Substitutions in a nanobody designed against CheW

The target was the CheW protein from Spirochaetota.

Target sequence: MGHNNQYLTFRLEDEQYAVSVYSVREVLEYAPITRLPQTAAYLKGVINLRGVGIPVIDLRTKFGMPEVPVTKDTSIIVLDITGREGLLIIGALADSVQEVIELEARDIEPAPRFGNNLAVEYIQGIGKKDGKFIIILNMDKILSTDDVIDISHLDTQGTQIPISESTT

Starting nanobody, numbered sequentially along its chain: EVQLVESGGGVVQPGGSLRLSCAASGSVSITFISAWYRQAPGKQRELVALIRINGKSESADSVKGRFTISRVNAKDTVYLQMNSLRPEDTALYYCYMKALSKSSLRRYWGQGTLVTVSS

Predicted starting complex, target first:
């Protein structure tokens, strides 16, 4: 597809991250998250998107960063995750969403590898744009096997929500 | 200020076809969702079809196989091809876009274009 070199950039703290546009369903303003007990700390809970419960992960917590207060720029990036067990839809918290950029394969340095599994699997590579480094994530690998199992038990597929919900 | 302008509505007989178009006046930086909604008299507005930034599309079950949403040049013009029209498709059809504009998420609605299917 002619769009597989497009990346949506977003910020966590002072660093830029990116995900392939191919994985992005939409971006939402922050909405209160229904917390679920007995889950990993970075699994913040679920939100209701047009009648469907979407689990939300906090990338700051996943990456060992401190939590910060929600601001008007705080966003939820809704992503299609393709794994061995099929399609999973998740939200990821970001401090802000920035832009869509194009990066060719030659503009992406591979993540370091050391042995079989010392490289962080969910880092696709390091891109560079306008003198700044951008950490490119492979969101298909962001969740562990245990996370996928936990989230599959949270599958709350429901009826479509009325469009009047989006006007509030 | 961005405004969505629909066109292509009209009166058509059952089994006919129409093509709706929607153009954004003004500029948005990123459009995440473009969609068509419809509202028949006395009913709630319902999603007809959407197309995402990645080009994947979805349609309501009631129109699958008959209606196709498409987009030209990623962000500025969205179409709804409506084939095999039925009287039940009579409604006011609205264009919708959810986009990033000036670093803020915005939702845009058109004024609507009327589609009437009658003999």
């Amino acid at each position: 597809m002619g769009h597989n070199n497009q990346y949506l950039t977003f910020r966590l703290e002072d660093e830029q991250y990116a995900v392939s546009v191919y994985s992005v369903r939409e971006v939402l303003e922050y909405a209160p998250i229904t917390r679920l007990p007995q889950t990993a700390a970075y699994l913040k809970g679920v939100i209701n998107l047009r009648g469907v419960g979407i689990p939300v992960i906090d990338l700051r917590t996943k990456f060992g960063m401190p939590e910060v207060p929600v601001t008007k720029d705080t966003s939820i990036i809704v992503l299609d995750i393709t794994g061995r067990e099929g399609l999973l839809i998740i939200g990821a918290l970001a401090d802000s969403v920035q832009e869509v950029i194009e990066l060719e394969a030659r503009d992406i340095e591979p993540a370091p590898r050391f042995g079989n599994n010392l490289a962080v699997e969910y880092i696709q590579g390091i891109g560079k744009k306008d003198g700044k480094f951008i950490i490119i994530l492979n969101m298909d690998k962001i969740l562990s096997t245990d996370d996928v199992i936990d989230i599959s038990h949270l599958d709350t597929q429901g009826t479509q929500i009325p469009i009047s919900e989006s006007t509030t | 200020e961005v405004q969505l302008v629909e066109s292509g509505g009209g009166v058509v007989q059952p089994g006919g076809s129409l093509r709706l178009s929607c153009a954004a006046s003004g500029s948005v930086s990123i459009t995440f969702i473009s969609a068509w909604y419809r509202q028949a008299p006395g009913k709630q507005r319902e999603l007809v079809a959407l197309i995402r930034i990645n080009g994947k599309s979805e349609s309501a079950d009631s129109v699958k196989g008959r209606f196709t949403i498409s987009r030209v040049n990623a962000k500025d013009t969205v179409y709804l091809q409506m084939n095999s029209l039925r009287p039940e498709d009579t409604a006011l059809y609205y264009c919708y876009m959810k986009a990033l504009s000036k670093s803020s998420l915005r939702r845009y609605w058109g004024q609507g274009t009327l589609v009437t299917v009658s003999s």

All structures and binding outcomes here are computed predictions, with no affinity measurements behind them.

The first mutant, with lysine in place of Ile33 in CDR1 and leucine in place of Lys56 in CDR2, was predicted to bind more weakly than the starting nanobody. Ile33 had rested against the target's Glu26, and Lys56 against its Tyr22. The mutant could not be placed on the target with confidence, so neither substitution could be singled out. The starting nanobody remained the working design.

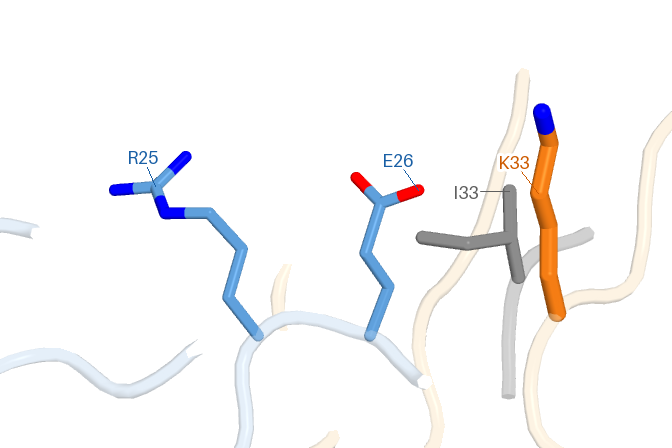
Lysine in place of Ile33 near the target's Arg25 and Glu26, with the old side chain gray, the new one orange and target residues blue. Here and below, any dashes link polar atoms that lie close in one sampled model; the discussion ignores those that don't recur across predictions.

Leucine in place of Ile53 in CDR2, together with serine in place of Lys102 in CDR3, was expected to help. Ile53 had touched the target's Val24, whereas leucine reached Val21 in a short target helix. Leucine branches farther from the backbone, which may have suited this hydrophobic spot. Position 102 had no lasting contact with either side chain, while the binder's Leu100 newly met the target's Val97. The pair, whose effects were not separated, entered the working design.

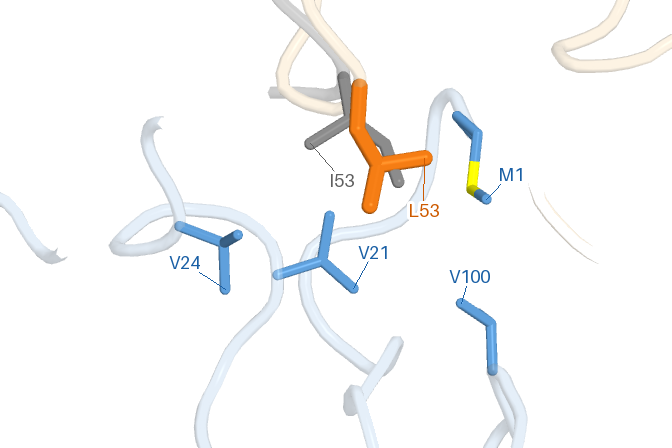
Leucine in place of Ile53, with the target's Val21, Val24 and Val100.

With arginine in place of Lys98 in CDR3, the nanobody was predicted to bind more tightly. Lysine had formed a salt bridge with the target's Glu26 and a hydrogen bond to its Val27 backbone. Arginine instead lay against Leu28 and paired with Glu29, farther along the same target strand. Its longer side chain and flat, charged tip plausibly combined packing with charge pairing. Although the binder's Arg52 lost a salt bridge to the target's Glu26, and its Leu100 left the target's Val97, Arg98 was carried forward.

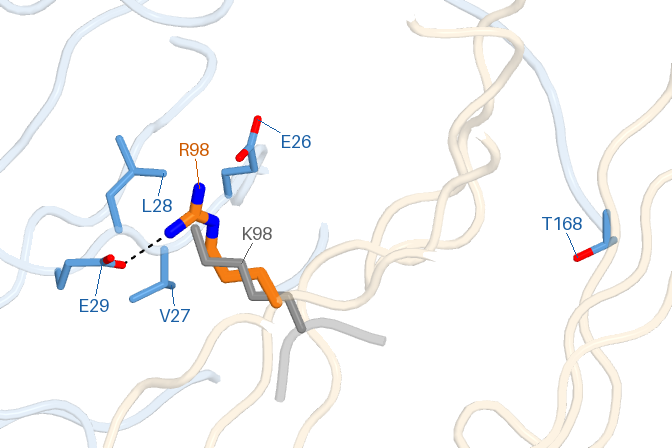
Arginine in place of Lys98, beside target residues Glu26 through Glu29.

Arginine in place of Lys56 and glutamine in place of Glu58, both in CDR2, were together expected to hurt. Where lysine had leaned on the target's Tyr22, arginine hydrogen-bonded to it, paired with Asp80 and touched Ser166 and Thr167. However, Glu58 had made a salt bridge with the target's Arg25, and neutral glutamine only grazed Arg25 and Glu165. Losing that charge pair may have outweighed the new contacts, though neither substitution was tested alone. Both were dropped.

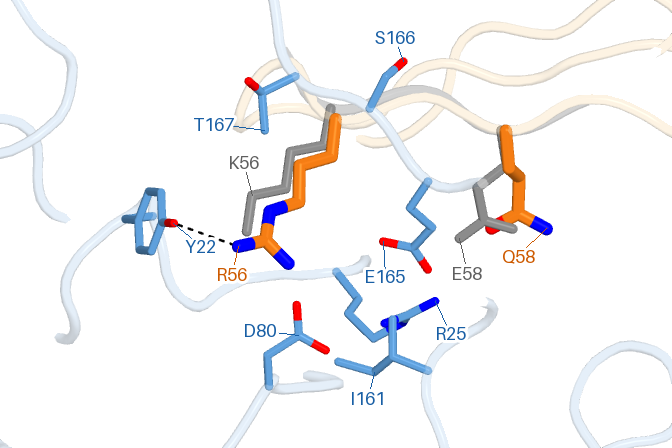
Arginine in place of Lys56 and glutamine in place of Glu58, with target residues including Tyr22, Arg25 and Asp80.

A mutant with lysine back in place of Arg98 and alanine in place of Ser103 was predicted to bind more weakly. Lysine recovered the hydrogen bond to the target's Val27 backbone and paired with its Glu165, but gave up arginine's contacts with Leu28 and Glu29. Alanine, like serine, merely brushed the target's Asp73, and the binder's Lys56 gained a salt bridge with the target's Asp80. The result agreed with the earlier preference for arginine, although alanine could have contributed. The working design was unchanged.

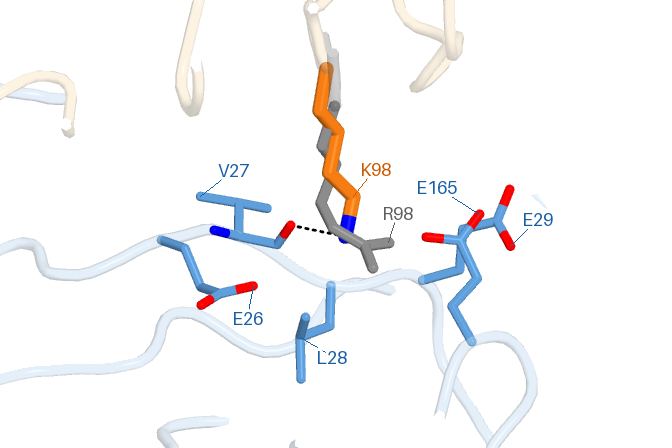
Lysine in place of Arg98, with the target's Val27, Leu28, Glu29 and Glu165.

Isoleucine in place of Thr31 and leucine in place of Ile33, both in CDR1, gave a mutant predicted to bind more tightly. Position 31 stayed without a regular target contact, and leucine lay against the target's Glu26 as isoleucine had. The binder's Lys56 lost touch with the target's Tyr22. These contacts did not explain the gain, which may have reflected the shape of the loop. Both substitutions joined the working design.

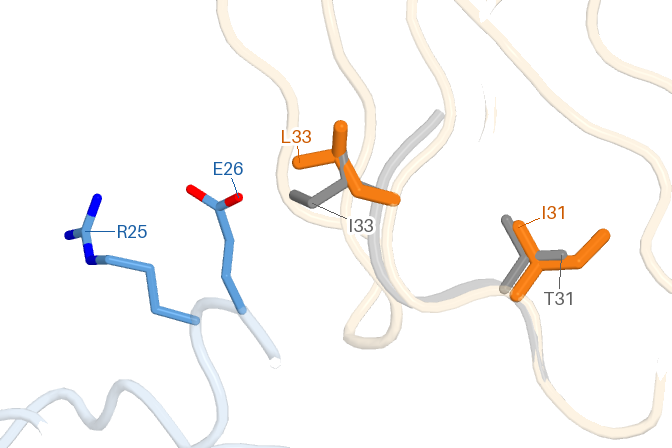
Leucine in place of Ile33 and isoleucine in place of Thr31, with the target's Arg25 and Glu26.

Valine in place of Phe32 in CDR1 was expected to hurt badly. The phenyl ring had spanned Leu8, Val27 and Val97, a hydrophobic patch on the target's strands, while valine reached only Val27. The much smaller side chain probably left this patch poorly covered. New contacts from the binder's Leu53 to the target's Val100, and from its Arg98 to the target's Glu26, did not compensate, so Phe32 stayed.

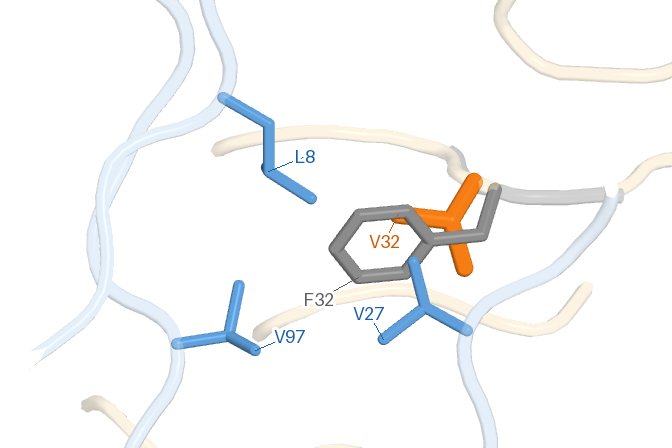
Valine in place of Phe32, with the target's Leu8, Val27 and Val97.

Tighter binding was predicted for threonine in place of Ile30 in CDR1 combined with valine in place of Ala99 in CDR3. Ile30 had lain against the target's Glu99 and Val100, but threonine scarcely reached Val100. The binder's position 99 had no persistent contact before or after, and its Leu33 lost contact with the target's Glu26. Nothing at the interface accounted for the gain, though valine might have steadied CDR3 from within. This mutant became the working design.

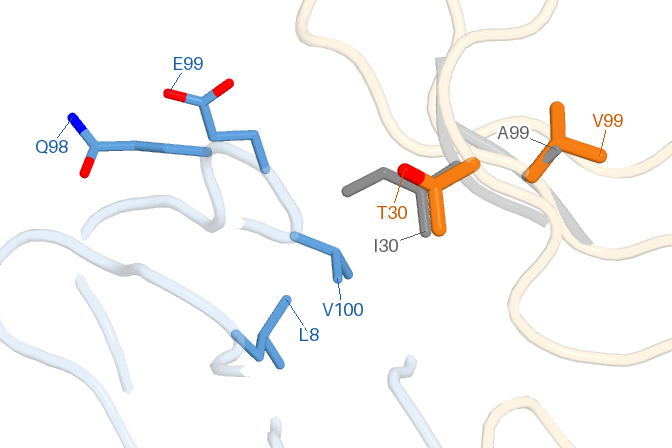
Threonine in place of Ile30 and valine in place of Ala99, with the target's Leu8, Gln98, Glu99 and Val100.

Lysine in place of Arg107 in CDR3 left predicted binding about the same. Both side chains formed a salt bridge with the target's Glu29, suggesting that either positive group could serve here, in contrast to position 98. The working design kept arginine.

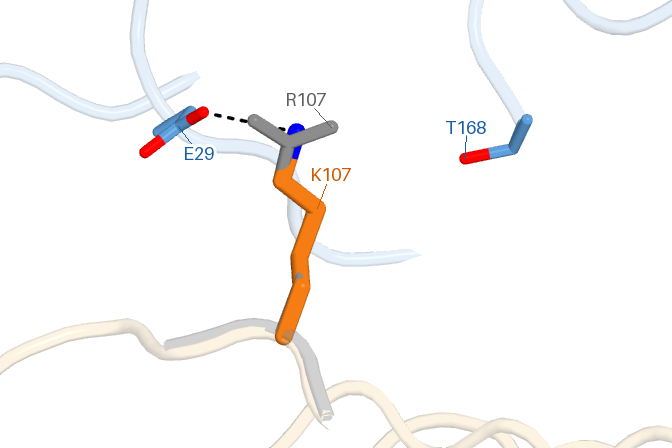
Lysine in place of Arg107, with the target's Glu29 and Thr168.

Phenylalanine in place of Ser29 in CDR1, along with lysine in place of Arg107, was predicted to weaken binding greatly. Lysine kept the salt bridge to the target's Glu29 and also packed against it. Since lysine alone had been neutral, the phenylalanine was the likely cause. Neither serine nor phenylalanine held a target contact, so the contacts offered no explanation, but a bulky ring might have disturbed CDR1. The mutant was discarded.

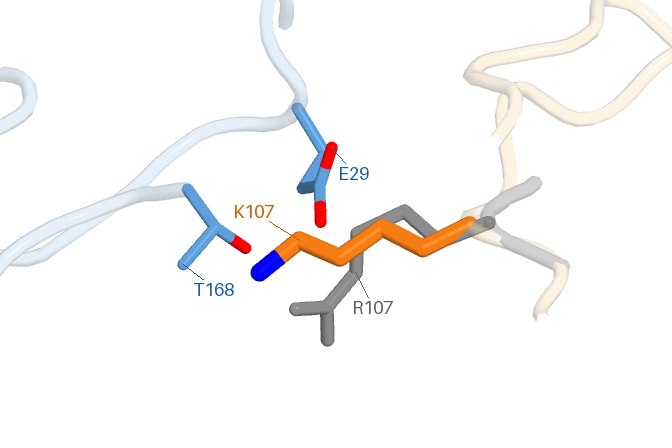
Lysine in place of Arg107 in the mutant carrying Phe29, with the target's Glu29 and Thr168.

The mutant with glutamate in place of Arg106 and lysine in place of Arg107 was predicted to bind far more weakly. Lys107 still paired with the target's Glu29, and position 106 had no stable contact in either form. The binder's Tyr96 lost its hydrogen bond and packing with the target's Thr168, while Leu33 and Asn54 gained packing with the target's Glu26 and Tyr22, respectively. Glutamate was the likely culprit, perhaps because it brought negative charge to a loop facing acidic target residues. Neither substitution was kept.

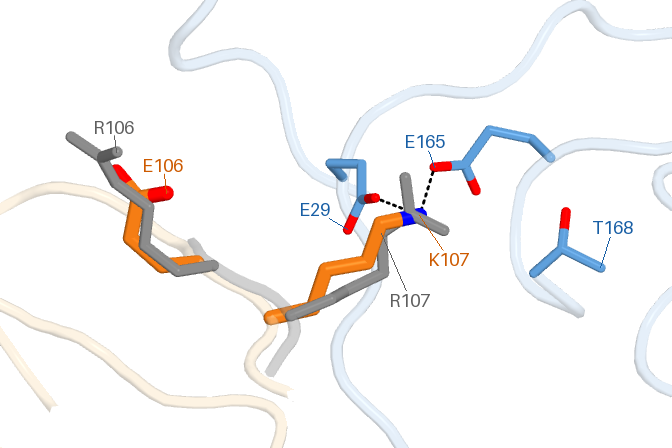
Lysine in place of Arg107 and glutamate in place of Arg106, with the target's Glu29, Glu165 and Thr168.

Lysine in place of both Ser104 and Arg107 was expected to make little difference. The salt bridge from position 107 to the target's Glu29 persisted, and Lys104, like serine, found no lasting partner. Extra positive charge on CDR3 apparently offered nothing by itself, and the working design stood.

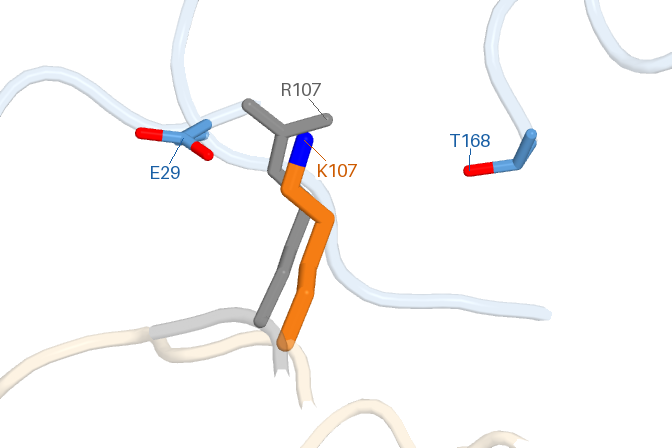
Lysine in place of Arg107 in the mutant carrying Lys104, with the target's Glu29 and Thr168.

With aspartate in place of Arg52 in CDR2, the nanobody was predicted to bind much more weakly. In the working design, Arg52 lay along the target's Arg25, hydrogen-bonded to its backbone and formed a salt bridge with Glu26. It also sat close to the positive charges of the target's Arg25 and Arg50, so an acid might have seemed a good match. Yet the mutant had no reliably modelled binding position. Short, negative aspartate probably could not replace arginine's contacts and may have been repelled by the target's Glu26. Arg52 was retained.

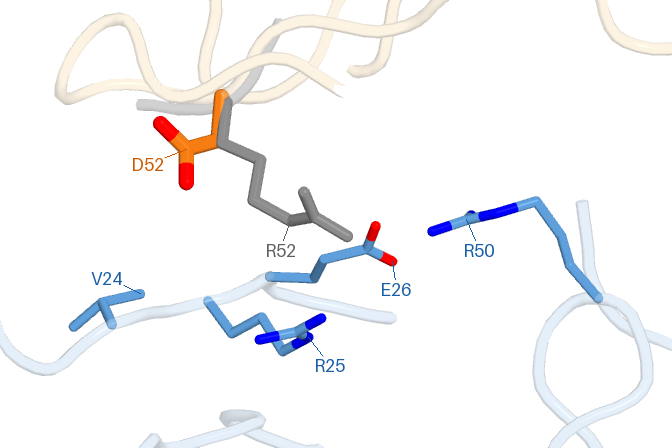
Aspartate in place of Arg52, overlaid on the working design's pose, with the target's Val24, Arg25, Glu26 and Arg50.

Threonine in place of Ser57 in CDR2 had essentially no effect on predicted binding. Neither residue engaged the target consistently, so the added methyl group presumably had nothing to pack against there. Serine stayed.

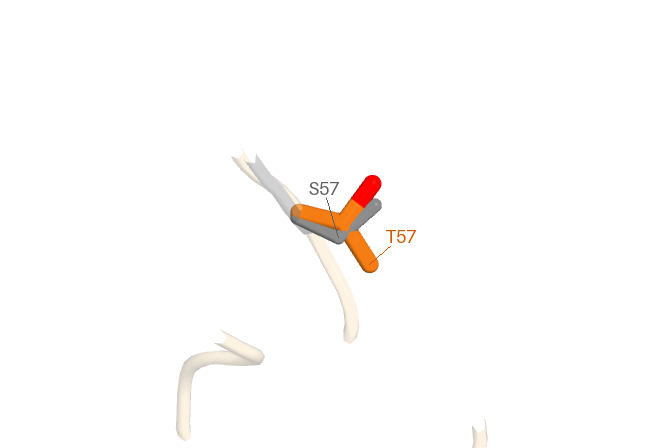
Threonine in place of Ser57, with no target residue near enough to be drawn.

Leucine in place of Phe32, paired with lysine in place of Arg107, was predicted to bind about as tightly as the working design. Phenylalanine now touched the target's Leu8 and Val27, and leucine only Val27, while Lys107 kept the bridge to the target's Glu29. The binder's Thr30 and Leu33 gained packing with the target's Val100 and Glu26, and its Arg98 traded the target's Leu28 for a salt bridge with Glu26. Valine had also reached only Val27, so that contact could not explain their different outcomes. Leucine's greater bulk may have filled the space better. The substitutions were not adopted.

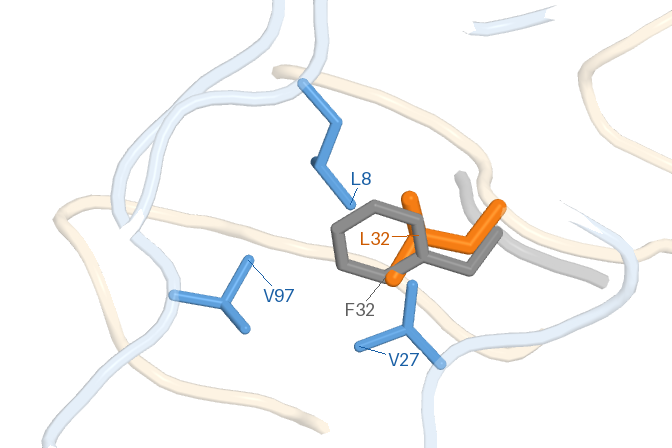
Leucine in place of Phe32, with the target's Leu8, Val27 and Val97.

The best design overall carried Thr30, Ile31, Leu33, Leu53, Arg98, Val99 and Ser102 as its substitutions. It was predicted to bind far more tightly than the starting nanobody, with a confidently modelled interface.

Final sequence: EVQLVESGGGVVQPGGSLRLSCAASGSVSTIFLSAWYRQAPGKQRELVALIRLNGKSESADSVKGRFTISRVNAKDTVYLQMNSLRPEDTALYYCYMRVLSSSSLRRYWGQGTLVTVSS

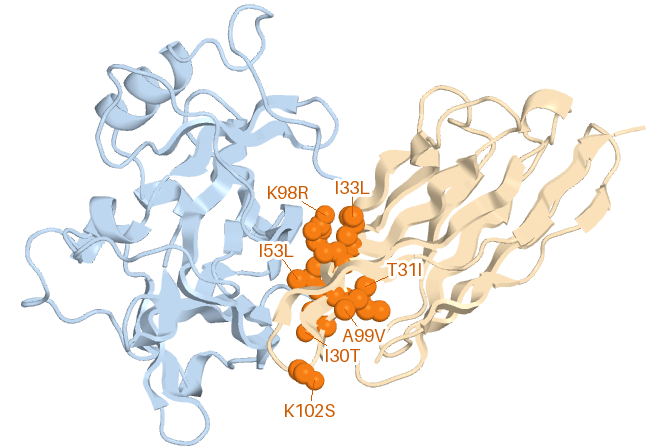
The final complex, with the target pale blue, the binder pale orange and side chains that differ from the start as orange spheres.

The predictions favored a binder that followed the target's strand from Arg25 to Glu29 with matching charges and hydrophobic cover. They favored arginine at binder position 52 for the target's Arg25 backbone and Glu26, arginine at 98 near its Leu28, and arginine or lysine at 107 for its Glu29. Position 32 suited a large hydrophobic residue, phenylalanine or leucine, over the target's Val27. Leucine at 53, against the target's Val21, and glutamate at 58, paired with its Arg25, were supported only by double substitutions. The binder's Asn54, Tyr96 and Leu105, never varied, completed the modelled interface, respectively bonding to the target's Tyr22 and Val24 backbone, bonding to its Thr168, and covering its Val27 through Glu29.

The predictions disfavored valine at binder position 32, aspartate at 52 and, judging from paired substitutions, glutamate at 106 and phenylalanine at 29. The last two had no steady target contact, so the loops supporting the interface appeared to need as much care as the residues that formed it.